# Nanobody substitutions against an Aquimarina NTF2 family protein

This site on a nuclear transport factor 2 family protein from Aquimarina poses a mixed chemical problem. Small hydrophobic side chains and exposed backbone lie beside acidic and polar groups, so a binder has to cover nonpolar surface while finding partners for the polar atoms it takes out of water.

Target sequence: MKNLEKEANRFLDILVAGDVNAVRDIWHPDGTLEFPFSPKGAWSVEGRDNIVDYFEDAFKRKTPEKFESQSALLMADGEHLFMEFKGYLENNKNEKYTNDYCVLFQFKDDKLFKFREFYNTLIREKYEGQ

Starting nanobody: QVQLVETGGGLVQPGGSLKLSCAASGSISGVYRYGWYRQAPGKQRELVATMRKYRGPKSEDSVKGRFTISRDNAKNTVYLQMNSLKPEDTAVYYCNARALSGGTKDYWGQGTQVTVSS

This is the structural model for those sequences.
Amino acid sequence: MKNLEKEANRFLDILVAGDVNAVRDIWHPDGTLEFPFSPKGAWSVEGRDNIVDYFEDAFKRKTPEKFESQSALLMADGEHLFMEFKGYLENNKNEKYTNDYCVLFQFKDDKLFKFREFYNTLIREKYEGQ
Amino acid sequence: QVQLVETGGGLVQPGGSLKLSCAASGSISGVYRYGWYRQAPGKQRELVATMRKYRGPKSEDSVKGRFTISRDNAKNTVYLQMNSLKPEDTAVYYCNARALSGGTKDYWGQGTQVTVSS
Repeated sequence: MKNLEKEANRFLDILVAGDVNAVRDIWHPDGTLEFPFSPKGAWSVEGRDNIVDYFEDAFKRKTPEKFESQSALLMADGEHLFMEFKGYLENNKNEKYTNDYCVLFQFKDDKLFKFREFYNTLIREKYEGQ
Repeated sequence: QVQLVETGGGLVQPGGSLKLSCAASGSISGVYRYGWYRQAPGKQRELVATMRKYRGPKSEDSVKGRFTISRDNAKNTVYLQMNSLKPEDTAVYYCNARALSGGTKDYWGQGTQVTVSS
């Protein structure tokens, strides 16, 4: 049985590296990236190809410098992991952005199948929708 | 074992310039960030300048406008151009490469001494 916390942290490291090929490698073909509490309403990116395109574009706007894990809770089903972390990012104008995140991960067939992200929307809005 | 090797340090007068070089002893797969750090006697190591994928070079506030990081992809060499040197820039300077290869790894050089004195 894979250590889900280890795999979740591996994905966060991929984001810090901005490694598009590694994004493709970790995602399930039918995976979903979800933003249920976005200020403009819930939205999602469905399928690995679309998720890879999303992150390739996102890296051009801002990239994480590091994440700091606050907690990680394996759900009772042994398939989902809830994780809290702080993210330290910079945009292409070298402006710093720090936010708090909660993410529900799901893994299927040893691949990342769901990344359901909740971020502090007020912090996001203060920095004009980064 | 891949190692980074810094060169170009030395003694220089205030207002002078130096260019530090950093070369790897072999190939490092998956490097996404290069950095220069410095450590003065009795102080913590501090970041001086970085460059990384998707963003250009950035110099920290303590050296802004004076120090510039750059890279020659053909020579696989990272540089730190240091201008308008001040006595407070006296430190050992370290090159860093951060890579993702099965996990995040940092590669460090042994350092090169820069001394700014009359």

Numbering is sequential along each chain, without an antibody scheme. The structures and all effects on binding come from computation, not from experiment. Each trial alters the incumbent, the best design so far, and every substitution is in the binder.

## Trial 1: L100→I

L100 in CDR3 rests against the target's helical residues I14 and A17. With isoleucine, predicted binding is greatly reduced, and the nanobody has no reliable placement. Both side chains are hydrophobic and equal in size, so branching next to the backbone may be the problem.

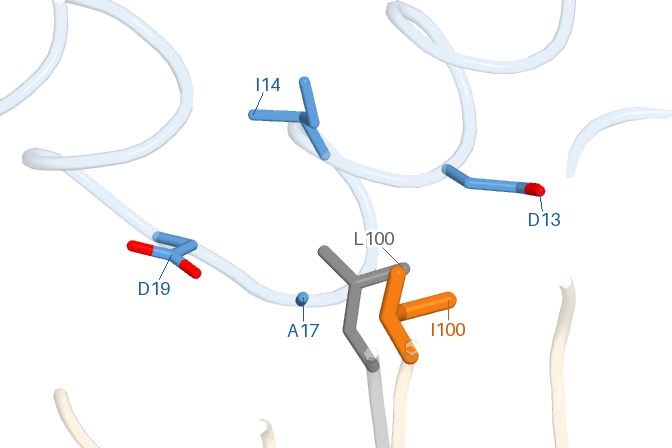
L100→I beside target D13, I14, A17 and D19, with the old side chain gray, the new one orange and target residues blue. Each close-up shows one of several predicted models, with close polar atoms joined by dashes; the text counts only contacts that most of the models share.

## Trial 2: Y54→T

Y54 in CDR2 lies against target G18, F59, K60 and T63 and hydrogen-bonds to the G18 backbone. The predicted effect of threonine is negative. Only the T63 contact survives, probably because the short side chain cannot span the patch.

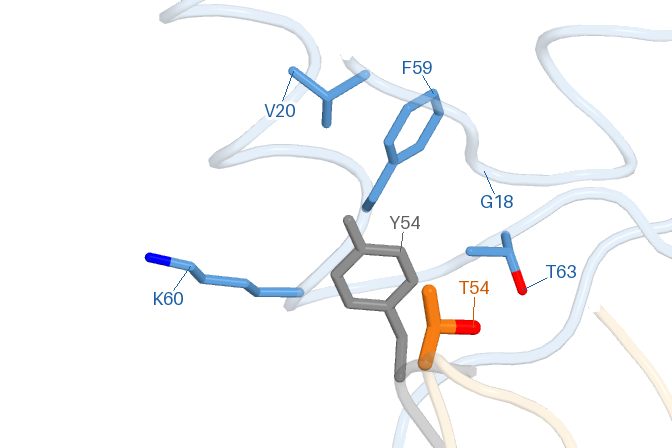
Y54→T with target G18, F59, K60 and T63.

## Trial 3: T104→I

T104 in CDR3 only grazes target D13. Isoleucine is predicted to be advantageous and is carried forward. It packs against target D13 and V16, suggesting that a larger nonpolar group covers more of this helix.

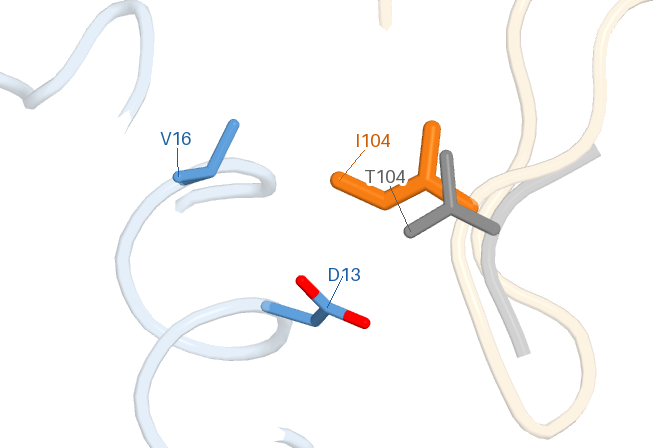
T104→I with target D13 and V16.

## Trial 4: Y32→F/R52→K

Y32 in CDR1 covers target V16 and A17. R52 in CDR2 hydrogen-bonds to the target V16 backbone and forms a salt bridge with E65. The modelled interface deteriorates.

F32 keeps the packing. K52 keeps the salt bridge but bonds to target T63 instead of V16, while binder R55 loses its own T63 bond. This rearrangement may be the cost, although neither substitution is tested alone.

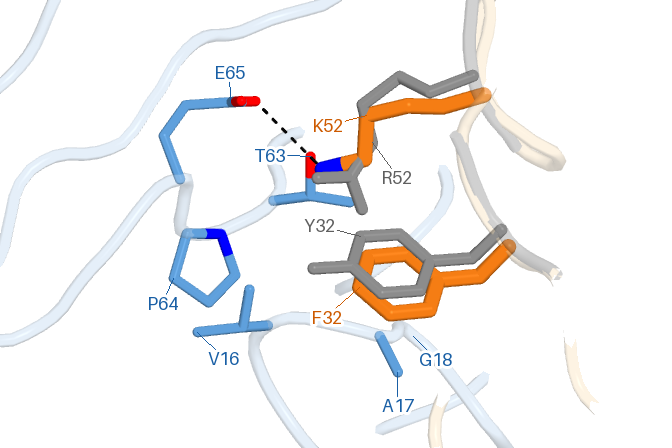
Y32→F/R52→K with target V16, A17, T63 and E65.

## Trial 5: G30→S

G30 in CDR1 makes no lasting contact with the target. Predicted binding is essentially unchanged with serine, which also finds no partner. The incumbent keeps glycine.

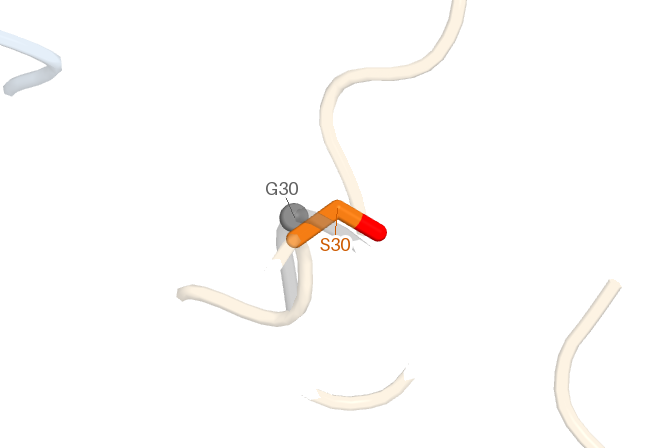
G30→S, with no target residue near enough to draw.

## Trial 6: Y32→P/Y54→P

Y32 sits on target V16 and A17, while Y54 engages target G18, F59 and K60. The pair is predicted to be severely damaging, leaving no dependable bound arrangement. The prolines remove both aromatic rings and may distort the loops, but their effects cannot be separated.

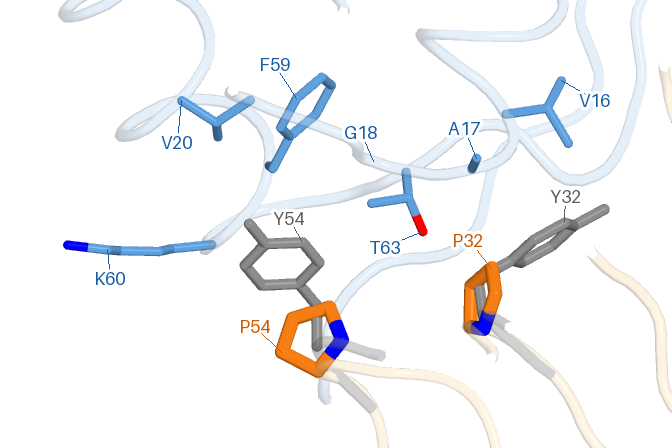
Y32→P/Y54→P laid onto the earlier design's pose, with target V16, A17, G18, F59 and K60.

## Trial 7: I104→Y

I104 contacts target D13 and V16. The predicted effect of tyrosine is strongly negative, and the complex cannot be modelled with confidence. Since isoleucine outperforms threonine too, this position seems to suit moderate aliphatic bulk, with little room for a ring.

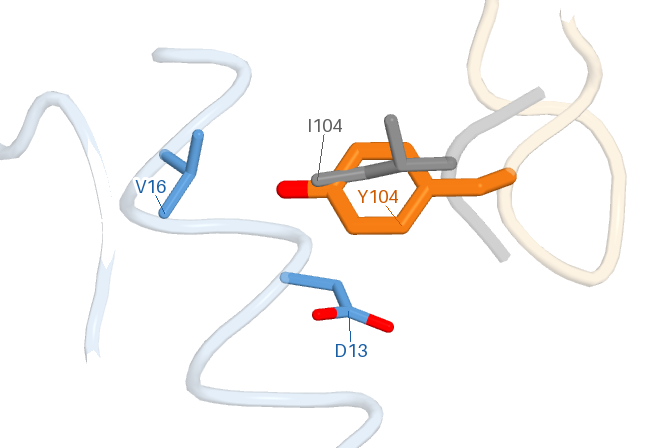
I104→Y with target D13 and V16.

## Trial 8: V31→I/K53→R

V31 in CDR1 has no steady partner, and K53 in CDR2 brushes target A17, G18 and D19. Predicted binding is improved, and both substitutions enter the incumbent.

I31 still lacks a steady contact, whereas R53 hydrogen-bonds to the target A17 backbone. Binder R55 gains packing against target N92, and binder K58 loses its salt bridge to target E90. Arginine's reach to the backbone plausibly helps, but the gain belongs to the pair.

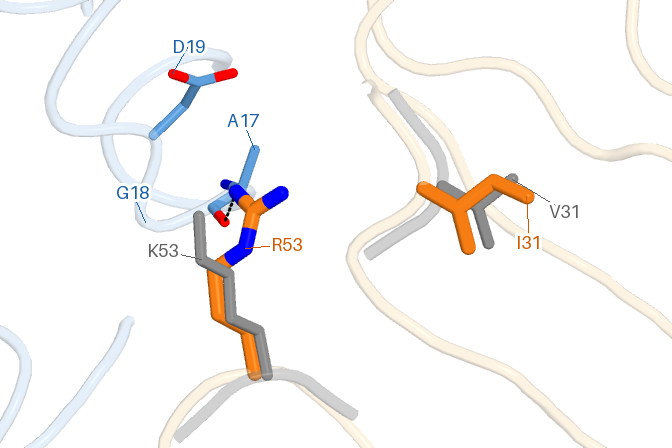
V31→I/K53→R with target A17, G18 and D19.

## Trial 9: Y54→N/G103→K

Y54 covers target G18, F59, K60 and T63, and G103 in CDR3 just reaches target D13. The modelled interface deteriorates sharply.

N54 only skims G18 and F59, and K103 forms no salt bridge with D13. Binder R55 and K58 gain polar contacts with target E90, but these do not compensate. Lost aromatic packing is a likely cause, though K103 may contribute.

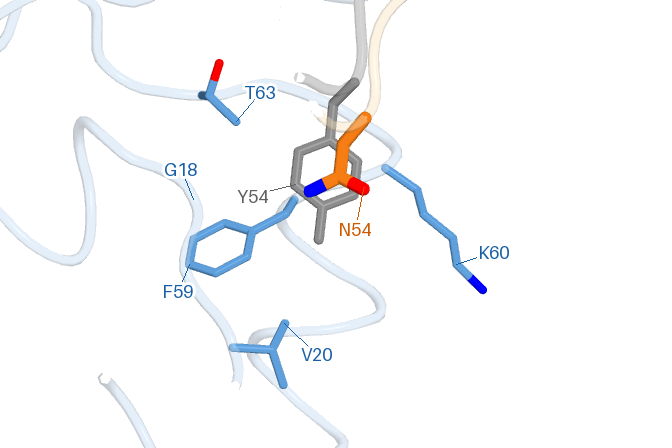
Y54→N with target G18, F59, K60 and T63.

## Trial 10: R55→L

R55 in CDR2 forms salt bridges with target E65 and E90, hydrogen-bonds to T63 and lies along E90, N91 and N92. Leucine is predicted to be highly damaging.

It still touches E90 and N92 but makes none of the polar bonds. Binder R52 also loses its E65 salt bridge, and binder Y54 its T63 contact. A nonpolar side chain probably leaves this acidic patch poorly satisfied.

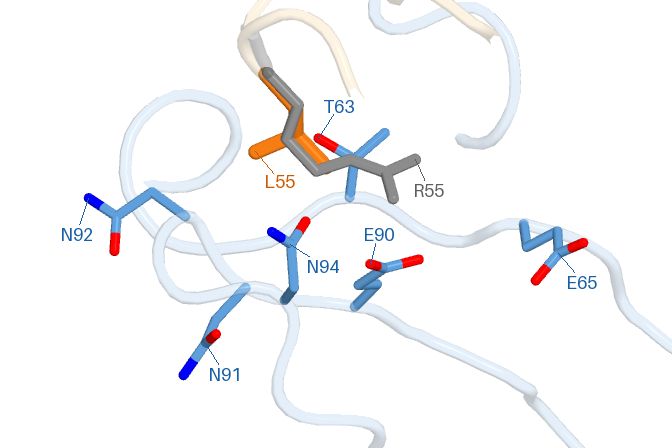
R55→L with target T63, E65, E90 and N92.

## Trial 11: Y54→W/K58→L

Y54 packs against target G18, F59, K60 and T63. K58 in CDR2 touches target N94 and sits near the like charge of target K96. Predicted binding is reduced.

W54 hydrogen-bonds to the G18 backbone and retains the other packing partners, while L58 keeps the N94 contact without the charge repulsion. These contacts do not explain the decline.

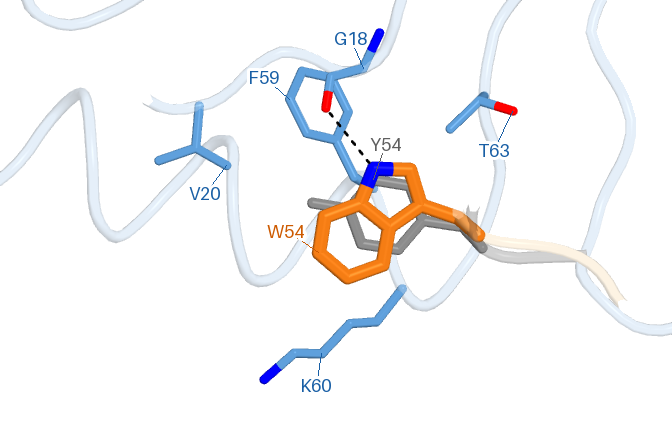
Y54→W with target G18, F59, K60 and T63.

## Trial 12: Y32→G

Y32 rests on target V16 and A17. Glycine has a large negative predicted effect, and no convincing pose emerges. Removing the side chain probably uncovers this hydrophobic spot and may loosen CDR1.

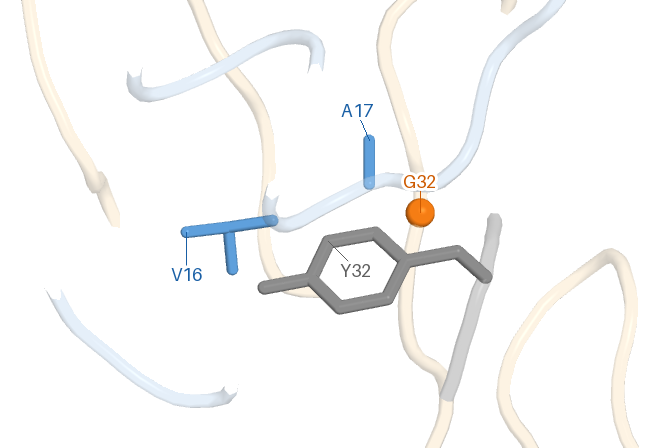
Y32→G with target V16 and A17.

## Trial 13: Y54→G/K58→D

Y54 spans target G18, F59, K60 and T63, while K58 meets target N94 near K96. Together, the substitutions greatly reduce predicted binding.

G54 has no stable contact, D58 brings a negative charge close to target E90, and binder R55 loses its packing with target N91 and N92. Both lost surface and repulsion may contribute.

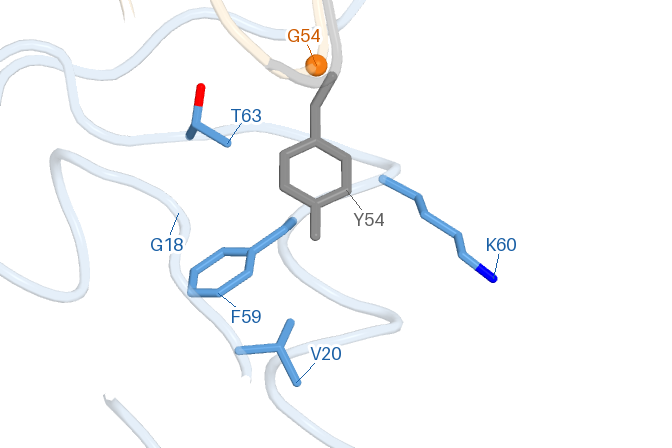
Y54→G with target G18, F59, K60 and T63.

## Trial 14: R55→N

R55 pairs with target E65 and E90 and also contacts T63, N91 and N92. Asparagine is predicted to be damaging.

N55 hydrogen-bonds to target T63, N94 and the N91 backbone, but the salt bridges disappear, including that of binder R52. The hydrogen bonds may explain why it costs less than leucine, yet they apparently cannot replace arginine's charge and reach.

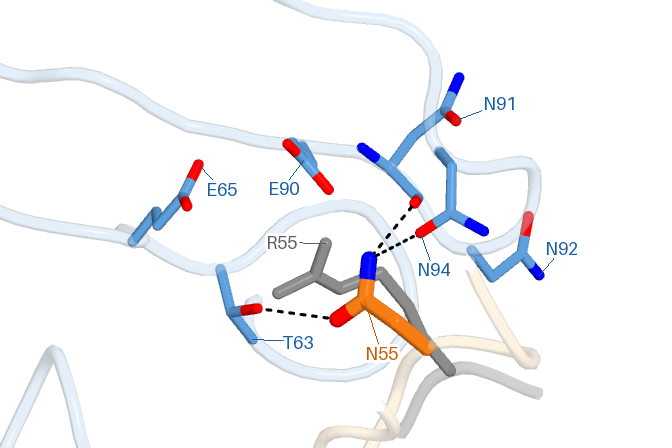
R55→N with target T63, E65, E90, N91 and N94.

## Trial 15: Y32→V

Y32 lies over target V16 and A17. With valine, the modelled interface deteriorates severely, and the nanobody's placement is uncertain. Taken with the glycine result, this suggests that the position needs a ring's breadth as well as hydrophobicity.

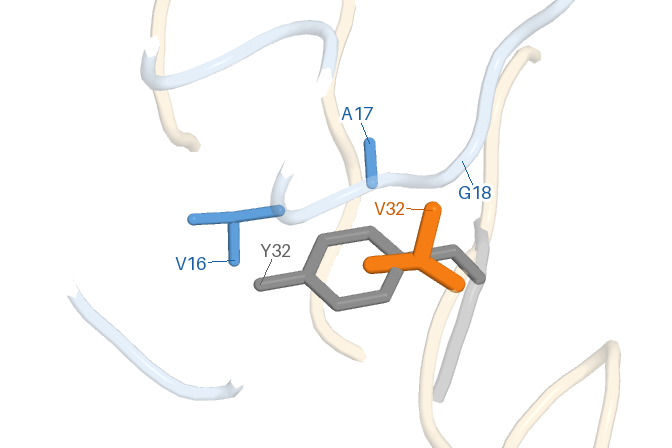
Y32→V laid onto the earlier design's pose, with target V16, A17 and G18.

## Trial 16: G56→E

G56 in CDR2 has no persistent target contact. The predicted effect of glutamate is positive, and it joins the incumbent.

E56 packs against target K93, forms a backbone-to-backbone hydrogen bond with N92 and bonds through its own backbone to N94. Binder R55 gains a bond to the target T63 backbone and loses its N91 packing. Because the new bonds involve main-chain atoms, the benefit may come from a better-seated loop more than from charge.

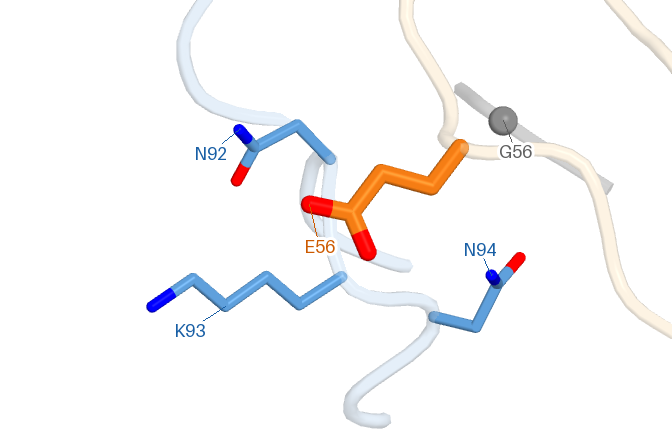
G56→E with target N92, K93 and N94.

## Trial 17: R55→W/L100→V

R55 bonds to target T63, E65 and E90, and L100 now contacts target D13, I14, A17 and D19. Predicted binding is sharply reduced, with no trustworthy pose. Losing the charge at 55 and adding a β-branch at 100 both echo earlier setbacks, so either or both could be responsible.

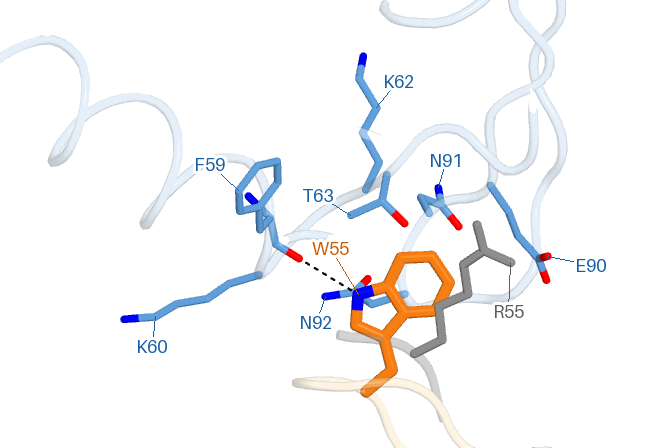
R55→W with target F59, K60, T63, E90 and N92.

## The resulting design

The best design comes from trial 16 and carries V31→I/K53→R/G56→E/T104→I. Its predicted binding is greatly improved over the start, and its interface is modelled with confidence.

Final sequence: QVQLVETGGGLVQPGGSLKLSCAASGSISGIYRYGWYRQAPGKQRELVATMRRYREPKSEDSVKGRFTISRDNAKNTVYLQMNSLKPEDTAVYYCNARALSGGIKDYWGQGTQVTVSS

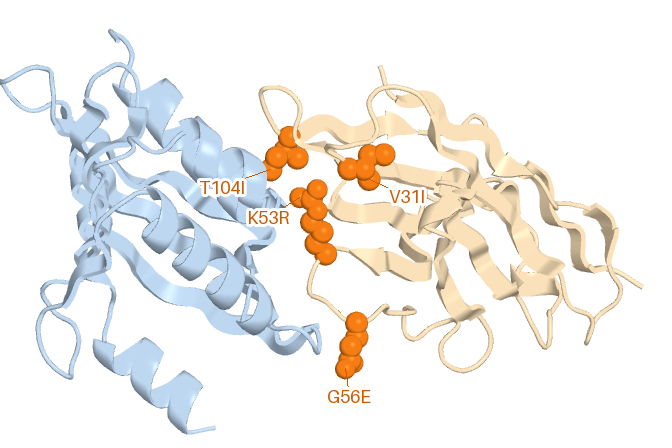
The whole final complex, with the target pale blue, the binder pale orange and the side chains that differ from the start as orange spheres.

## What this target wants

Along the target helix from D13 to A17, the predictions favor closely fitted hydrophobic side chains: an aromatic ring at binder position 32, leucine at 100 and isoleucine at 104. They also favor tyrosine at binder position 54, reaching from target G18 to F59, K60 and T63.

On the polar side, they favor arginines at binder positions 52 and 55, which combine hydrogen bonds with salt bridges to the target's E65/E90 patch, and glutamate at 56 beside target N92 to N94. Binder R53 adds a bond to the target backbone, though its benefit is seen only together with I31.

The predictions argue against small residues at 32 or 54, β-branching at 100, a bulky ring at 104 and an uncharged residue at 55. Prolines in place of the contact tyrosines and an acid at 58 also look unfavorable, although that evidence comes only from paired substitutions.